# Side-chain swaps in a nanobody against an MPN domain-containing protein

An aspartate in a short helix near the end of the target chain offers a binder both a charged side chain and an accessible backbone. The target is an MPN domain-containing protein from an Acidobacteriota bacterium, possibly one domain of it, and the binder is a 120-residue nanobody. Nothing here is measured: a computer model predicts every structure and every outcome.

Target sequence: MRERIGAEAESSEKCEEPGGPERDGILALLSTVLGLGRDSLSASASARRLLKNFGTAAALTQASLEEIRVRGKLSPRQASSLRAALLLGQRLCSSPLKPGEKFSNSRDIFRCYRARFFAASKEHFFSLHLNSKNRLIREVLVSVGSLSTSVVHPREVFAAAIRDSAAAVLFLHNHPSGDPTPSKEDRECTERLCRAGRILGIRVLDHIILGHDEYFSFADAGLLTDTEL

Starting nanobody: QVQLQESGGGLVQAGGSLRLSCAASGSISSGARMGWYRQAPGKQRELVAAILDSGVTFYANSVKGRFTISRDNAANTVYLQMNSLKPEDTAVYYCNVLLNRGGWRYDDYWGQGTQVTVSS

The predicted pose of the binder on its target:
Amino acid sequence: MRERIGAEAESSEKCEEPGGPERDGILALLSTVLGLGRDSLSASASARRLLKNFGTAAALTQASLEEIRVRGKLSPRQASSLRAALLLGQRLCSSPLKPGEKFSNSRDIFRCYRARFFAASKEHFFSLHLNSKNRLIREVLVSVGSLSTSVVHPREVFAAAIRDSAAAVLFLHNHPSGDPTPSKEDRECTERLCRAGRILGIRVLDHIILGHDEYFSFADAGLLTDTEL
Amino acid sequence: QVQLQESGGGLVQAGGSLRLSCAASGSISSGARMGWYRQAPGKQRELVAAILDSGVTFYANSVKGRFTISRDNAANTVYLQMNSLKPEDTAVYYCNVLLNRGGWRYDDYWGQGTQVTVSS
């Protein structure tokens, strides 16, 4: 809430959407990027138009340069600057985890990956190889796109874990919808991978599904099929 | 340390309803997952429903839409409302509490079970 304009701003605004600290912060950032140069008021209007037309910052990240320019009524310079800023942010959030990083629980994993998949339009399936102290040996991207049995196959998934001498593996993937509820396919895949891990002597610690603001842990839910939970 | 007592089982006609309750005695920190499993004669024990400390629920496909899990954290009690019961729901139902100890270590506690029998 802006202290200086509380009464006057309230009388002049037509509220189509509820405001909030997160939306206000996004508007401020967009206005700054679009206002590089001389016209701050025009930039603020364009920022509001973009959020109205696209709905979320995530949708802006997925849009083409031309779509952003036309629907936002942006100059070529403004559209290019915004696209560059979005791509830079995406690159910064896509960095792989560092070897030796320690994880204590599923919430730690969610915190590490949440920003990385904020705007992702496809599912990304990862296998994290851990030593006996739950420290990261290696992060392996197994697939991008739909999780099919032919792509997420135990032989492919565990070959690298065996090579790394992993004591444990931890699986995760995002749901672009933001809803971390496991599908039937997610549960079947998890069951298959857990059975393979038990045969190979590599403990499957968890499978974590990332939403936008929440996550689902198969281990926390008691849904891993390993009777040695 | 944690003891679980199920109640509410019994004999019911197909299409009927039962409500199972499970009271946990002992110290349960906030963070426990509570759930119900069942085991029919000659079958392996299977998860029926679970409820996380966050309130998120999960149901086996065979009971989705018919069964509802809920919990009362102040009473350390989990409930299973079973509607539209079918003969294939006949089983011993077990209450389960899963305590998260960190580091992907879980303490697993089980009740003694309560019989549910659905007559056709």

Numbering runs sequentially along each chain and follows no antibody scheme. The aspartate is target Asp220, which initially hydrogen-bonds to binder Asn100 and Tyr106. Each mutant is made from, and compared with, the best design so far, called the incumbent.

Mutant 1. Binder Gly103 to Leu alters a CDR3 residue that makes a backbone-to-backbone hydrogen bond with target Ser104. The model expects binding to hold. Leucine keeps that bond and adds no contact, which suggests that the main chain does the work here.

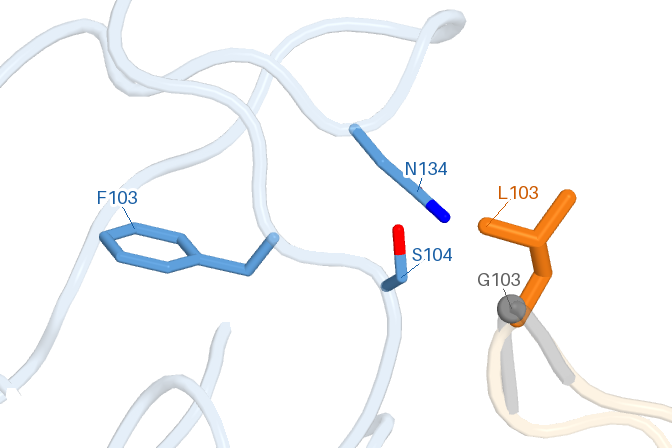
Gly103 to Leu near target Phe103, Ser104 and Asn134, with the old side chain gray, the new one orange and target residues blue, as in all close-ups. The close-ups each come from a single predicted structure, whose polar contacts are dashed; the text goes by what most predictions agree on, which may be fewer bonds.

Mutant 2. Binder Thr57 to Pro is paired with Tyr106 to His. Thr57, in CDR2, has no steady target contact, while Tyr106, in CDR3, packs against target Ala219 and Asp220 and hydrogen-bonds to both the side chain and backbone of Asp220. The pair is predicted to underperform the incumbent. Pro57 touches nothing steadily, and His106 loses the backbone bond and the packing on Asp220. The shorter ring may reach less well, although proline could also strain CDR2.

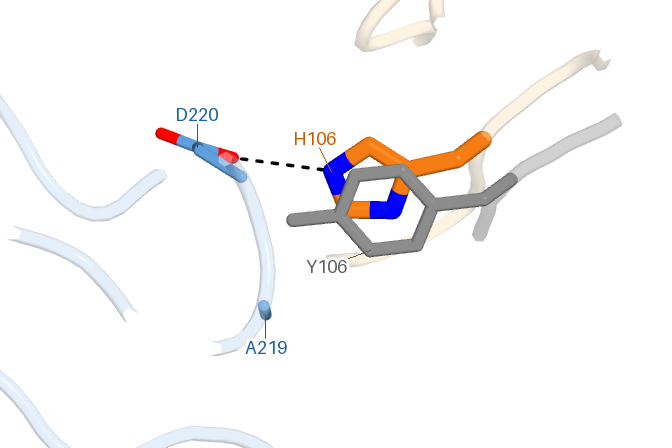
Tyr106 to His beside target Ala219 and Asp220.

Mutant 3. Binder Tyr59 to Phe removes a hydroxyl from a CDR2 residue with no lasting target contact. In the model, this variant behaves as the incumbent's equal. Phe59 only grazes target Arg187, so the hydroxyl appears dispensable.

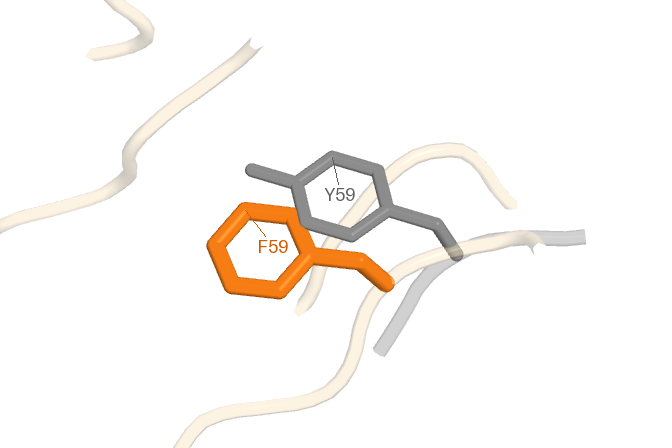
Tyr59 to Phe, with no target residue close enough to draw.

Mutant 4. Binder Gly103 to Arg and Tyr106 to His change the residues bonded to target Ser104 and Asp220, respectively. In a word, predicted binding is worse. Arg103 keeps the backbone bond but brings positive charge close to target Lys102. His106 again makes fewer contacts, and binder Trp104 loses a backbone bond to target Arg203. Histidine is common to mutants 2 and 4, which makes it a suspect, but it is never tested alone.

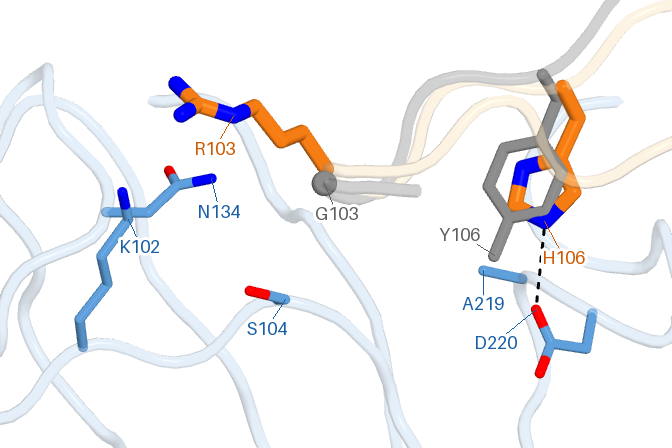
Tyr106 to His and Gly103 to Arg, with target Lys102, Ser104, Asn134, Ala219 and Asp220.

Mutant 5. Binder Leu52 to Phe enlarges a CDR2 side chain that rests on target Ala221. The swap is a major setback for predicted binding. The model finds no convincing placement for the nanobody, possibly because a rigid ring cannot fit so close to the target helix.

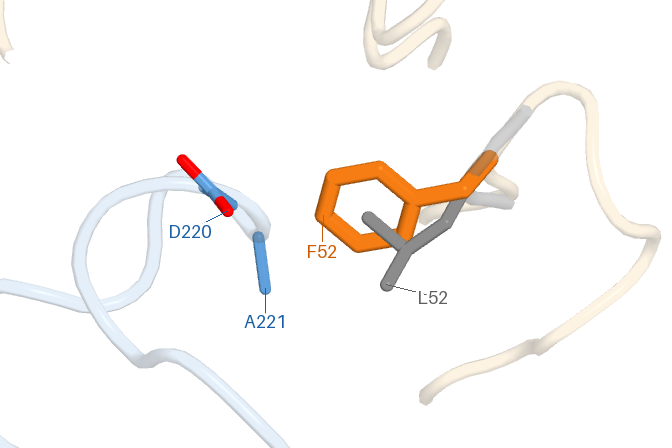
Leu52 to Phe near target Asp220 and Ala221, with the mutant laid onto the earlier design's pose.

Mutant 6. Binder Leu52 to Val shortens the same side chain facing target Ala221. Binding is expected to stay about level. Valine still packs on the alanine, so the position seems to accept a smaller aliphatic group more readily than a larger aromatic one.

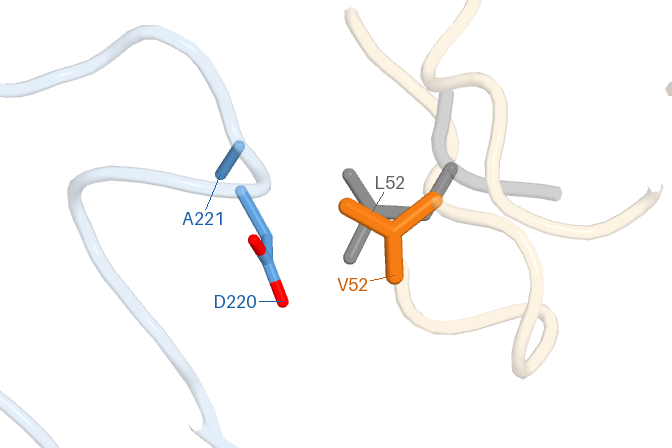
Leu52 to Val beside target Asp220 and Ala221.

Mutant 7. Binder Asn100 to Asp replaces the CDR3 amide that hydrogen-bonds to target Asp220. The mutant's predicted standing is far below the incumbent's, and no reliable complex emerges. Aspartate has nearly the same shape, but it lacks the amide's hydrogen-bond donor and would probably repel the target carboxylate.

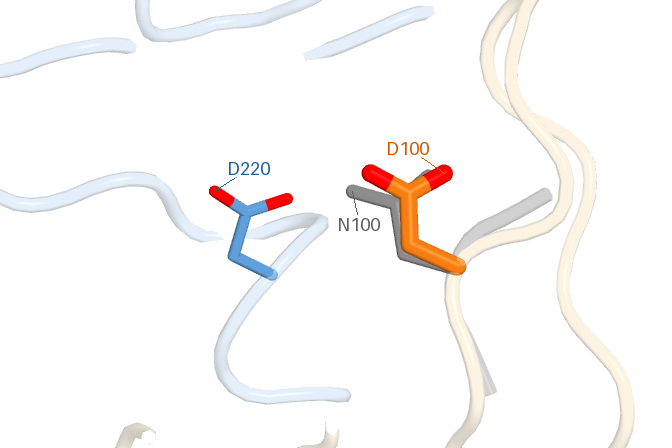
Asn100 to Asp beside target Asp220.

Mutant 8. Binder Leu98 to Arg changes a CDR3 residue that only brushes target Ala219, Asp220 and Gly222. This variant is modelled as an improved binder and becomes the incumbent. Arg98 hydrogen-bonds to the backbone of Ala219 and packs against Gly222, while binder Trp104 gives up its backbone bond to target Arg203. The end of a helix exposes carbonyl oxygens, which likely suit a long, positively charged donor.

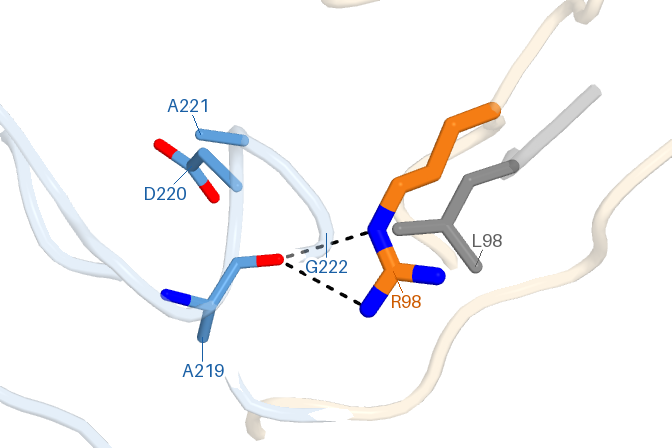
Leu98 to Arg among target Ala219, Asp220, Ala221 and Gly222.

Mutant 9. Binder Trp104 to Leu replaces the most extensively packed side chain in CDR3. The tryptophan contacts target Phe103, Ser104, Asn105, Ser106, Ile109, Leu170, Leu205 and Asp206, and hydrogen-bonds to Asp206. Put briefly, the prediction is much worse. The model cannot settle on a binding position. Leucine is hydrophobic too, but it is probably too small for this pocket and has no side-chain donor.

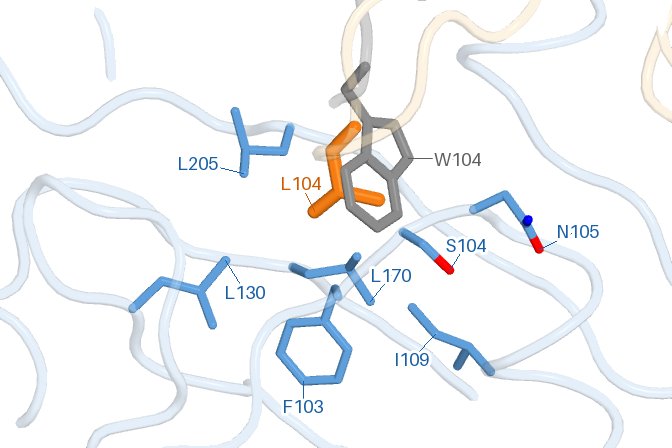
Trp104 to Leu among target Phe103, Ser104, Asn105, Ile109, Leu130, Leu170 and Leu205.

Mutant 10. Binder Arg33 to Ser is combined with Phe58 to Tyr. Arg33, in CDR1, packs on target Ala221 and bonds to its backbone, while Phe58, in CDR2, lies against target Pro182, Arg187, Phe216 and Leu223. Together the swaps improve predicted binding, and both are carried forward in the new incumbent. Ser33 bonds to the backbone of target Asp220, and Tyr58 keeps the ring's packing while adding a hydrogen bond to Arg187. Binder Val56 now packs on target Phe216, and binder Trp104 bonds to target Ser106. The added hydroxyl and the smaller CDR1 side chain could each help, and their effects are not separated.

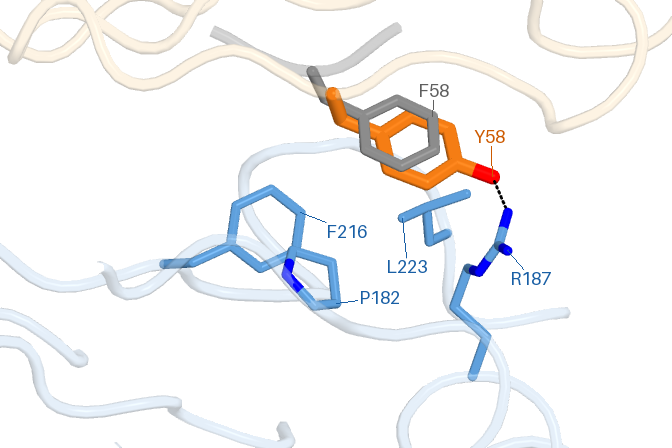
Phe58 to Tyr among target Pro182, Arg187, Phe216 and Leu223.

Mutant 11. Binder Ser54 to Thr adds a methyl to a CDR2 residue resting against target Glu214. The model expects little change in binding. Thr54 only skims target Arg107, Glu214 and Tyr215, and binder Arg98 loses a bond that the incumbent makes to the backbone of target Asp220. The methyl apparently finds nothing useful to fill.

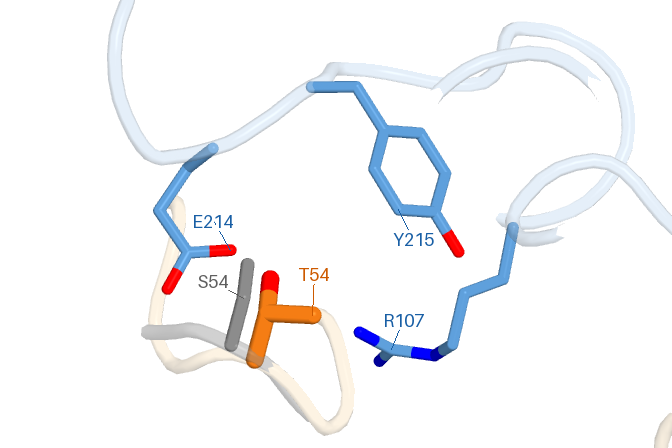
Ser54 to Thr near target Arg107, Glu214 and Tyr215.

Mutant 12. Binder Ser54 to Thr and Gly103 to Asp alter the residues contacting target Glu214 and Ser104, respectively. The pair is predicted to match the incumbent. Thr54 grazes target Tyr215, and Asp103 keeps the backbone bond while forming a salt bridge with target Lys102. Binder Asp53 also pairs with target Arg107, but binder Trp104 loses its bond to target Ser106. The gains and losses may offset each other.

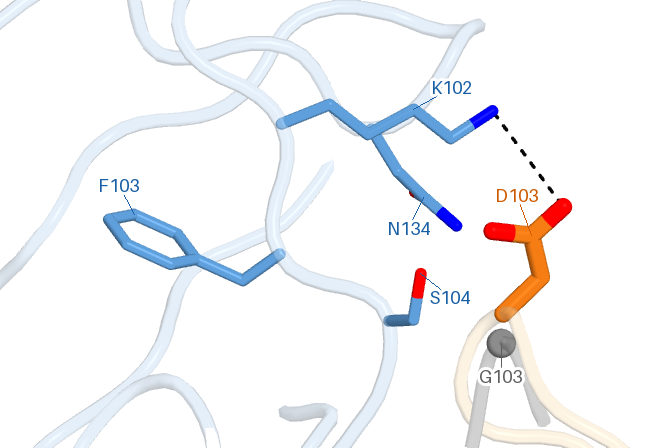
Gly103 to Asp near target Lys102, Phe103, Ser104 and Asn134.

Mutant 13. Binder Gly103 to Asp is now made alone, at the backbone contact with target Ser104. The modelled variant is equivalent to the incumbent. Both the backbone bond and the salt bridge to target Lys102 are present. The charge pair may be worth little because water competes for both partners.

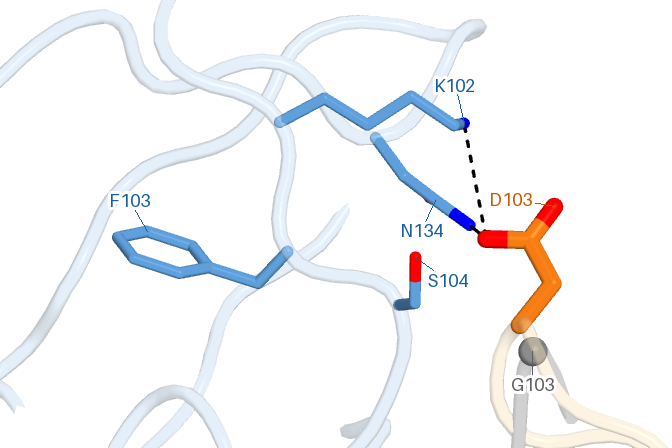
Gly103 to Asp as a single swap, with target Lys102, Phe103, Ser104 and Asn134.

Mutant 14. Binder Ser29 to Ile places a hydrophobic group at a CDR1 position with no persistent target contact. The computed effect is neutral. Isoleucine likewise stays clear of the target, which probably explains the tolerance. Binder Val56 loses its packing on target Phe216 and binder Arg98 its bond to the target Asp220 backbone, at no evident cost.

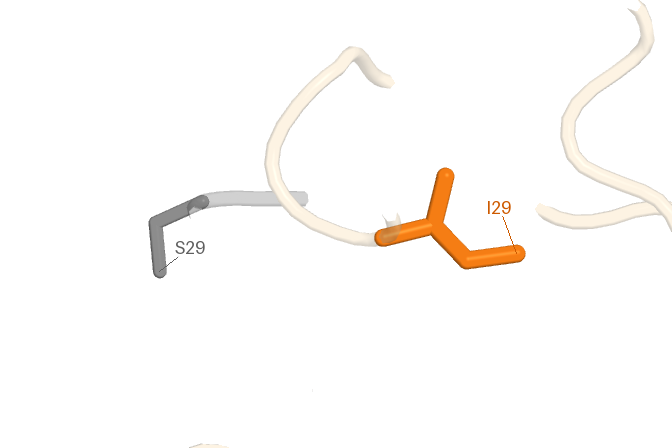
Ser29 to Ile, with the old binder laid onto the new pose and no target residue close enough to draw.

Mutant 15. Binder Ala50 to Leu enlarges a CDR2 residue in faint contact with target Ala221. The swap is a neutral change for predicted binding. Leu50 packs on target Ala221 and Leu223, but binder Leu47, Leu52 and Val56 lose their packing on target Leu223, Asp220 and Phe216, respectively. The extra bulk seems merely to redistribute contact.

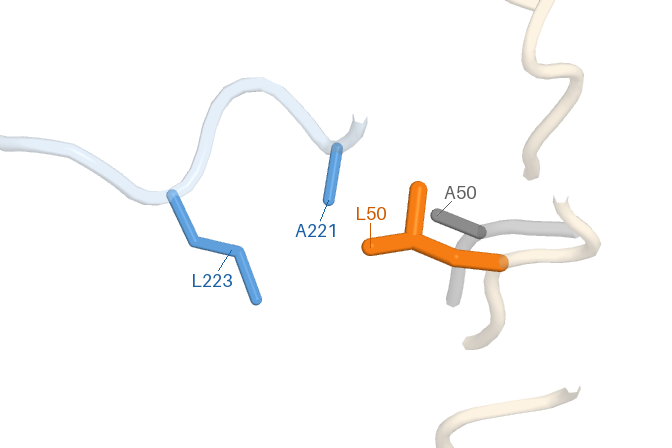
Ala50 to Leu beside target Ala221 and Leu223.

Mutant 16. Binder Trp104 to Glu and Tyr106 to Val replace two CDR3 aromatics, one filling the pocket lined by target Ile109, Leu170 and Leu205, the other gripping target Ala219 and Asp220. The model expects binding to fall sharply. Glu104 makes only a hydrogen bond to target Asn134, and Val106 has no steady contact. Binder Arg98 and Gly103 also lose their bonds to the target backbone, and a few new contacts elsewhere do not compensate. A carboxylate should suit the hydrophobic pocket poorly, though either swap could contribute.

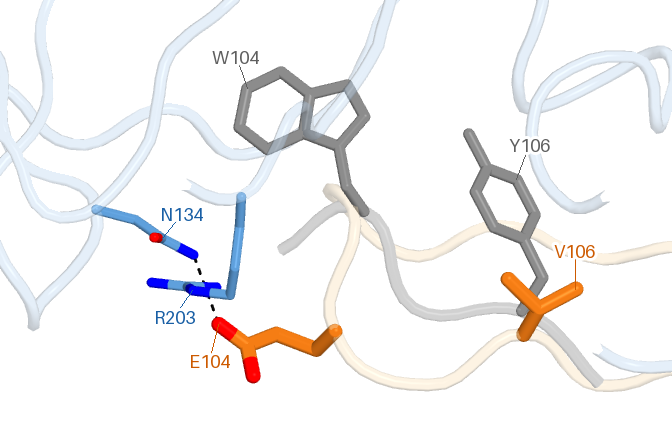
Trp104 to Glu and Tyr106 to Val with target Asn134 and Arg203, the old binder laid onto the new pose.

Mutant 17. Binder Arg98 to Asp reverses the charge of a residue that bonds to the backbone of target Ala219 and Asp220 and packs on Gly222. The mutant is predicted to trail the incumbent by a wide margin, with no dependable docked arrangement. Even leucine is tolerated here, so the likely problem goes beyond lost bonds: aspartate would set negative charge against backbone carbonyls and near target Asp220.

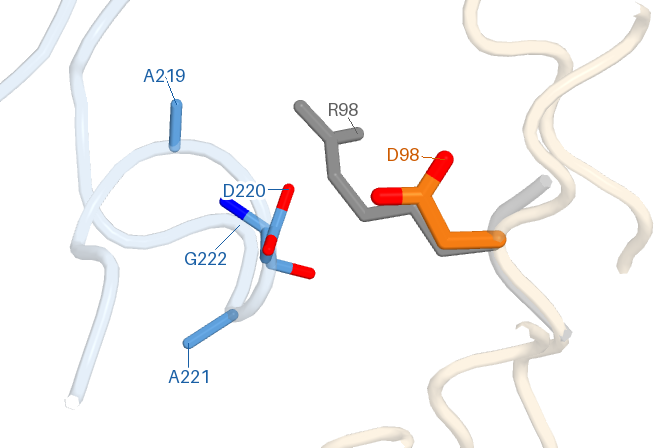
Arg98 to Asp near target Ala219, Asp220, Ala221 and Gly222, with the mutant laid onto the earlier design's pose.

The best design overall is mutant 10, which carries Arg33 to Ser, Phe58 to Tyr and Leu98 to Arg. Its modelled interface is confident, and its predicted binding is far better than the starting nanobody's.

Final nanobody: QVQLQESGGGLVQAGGSLRLSCAASGSISSGASMGWYRQAPGKQRELVAAILDSGVTYYANSVKGRFTISRDNAANTVYLQMNSLKPEDTAVYYCNVRLNRGGWRYDDYWGQGTQVTVSS

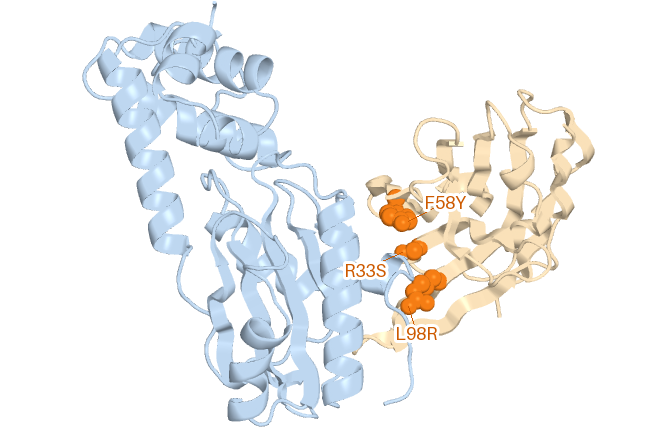
The whole final complex, with the target pale blue, the binder pale orange and the side chains that differ from the start as orange spheres.

The predictions favor a binder that surrounds target Ala219 to Gly222 with hydrogen-bond donors: arginine at binder position 98, asparagine at 100 and probably tyrosine at 106. They also favor tryptophan at 104, filling the hydrophobic pocket and bonding to target Asp206. A compact aliphatic residue suits 52, and tyrosine at 58 with serine at 33 is favored as a pair. Binder position 103 contributes through its backbone, and the single swaps tried there and at 29, 50, 54 and 59 make little predicted difference. The changes to avoid are negative charge at 98 or 100, a bulky ring at 52 and loss of the large aromatic at 104.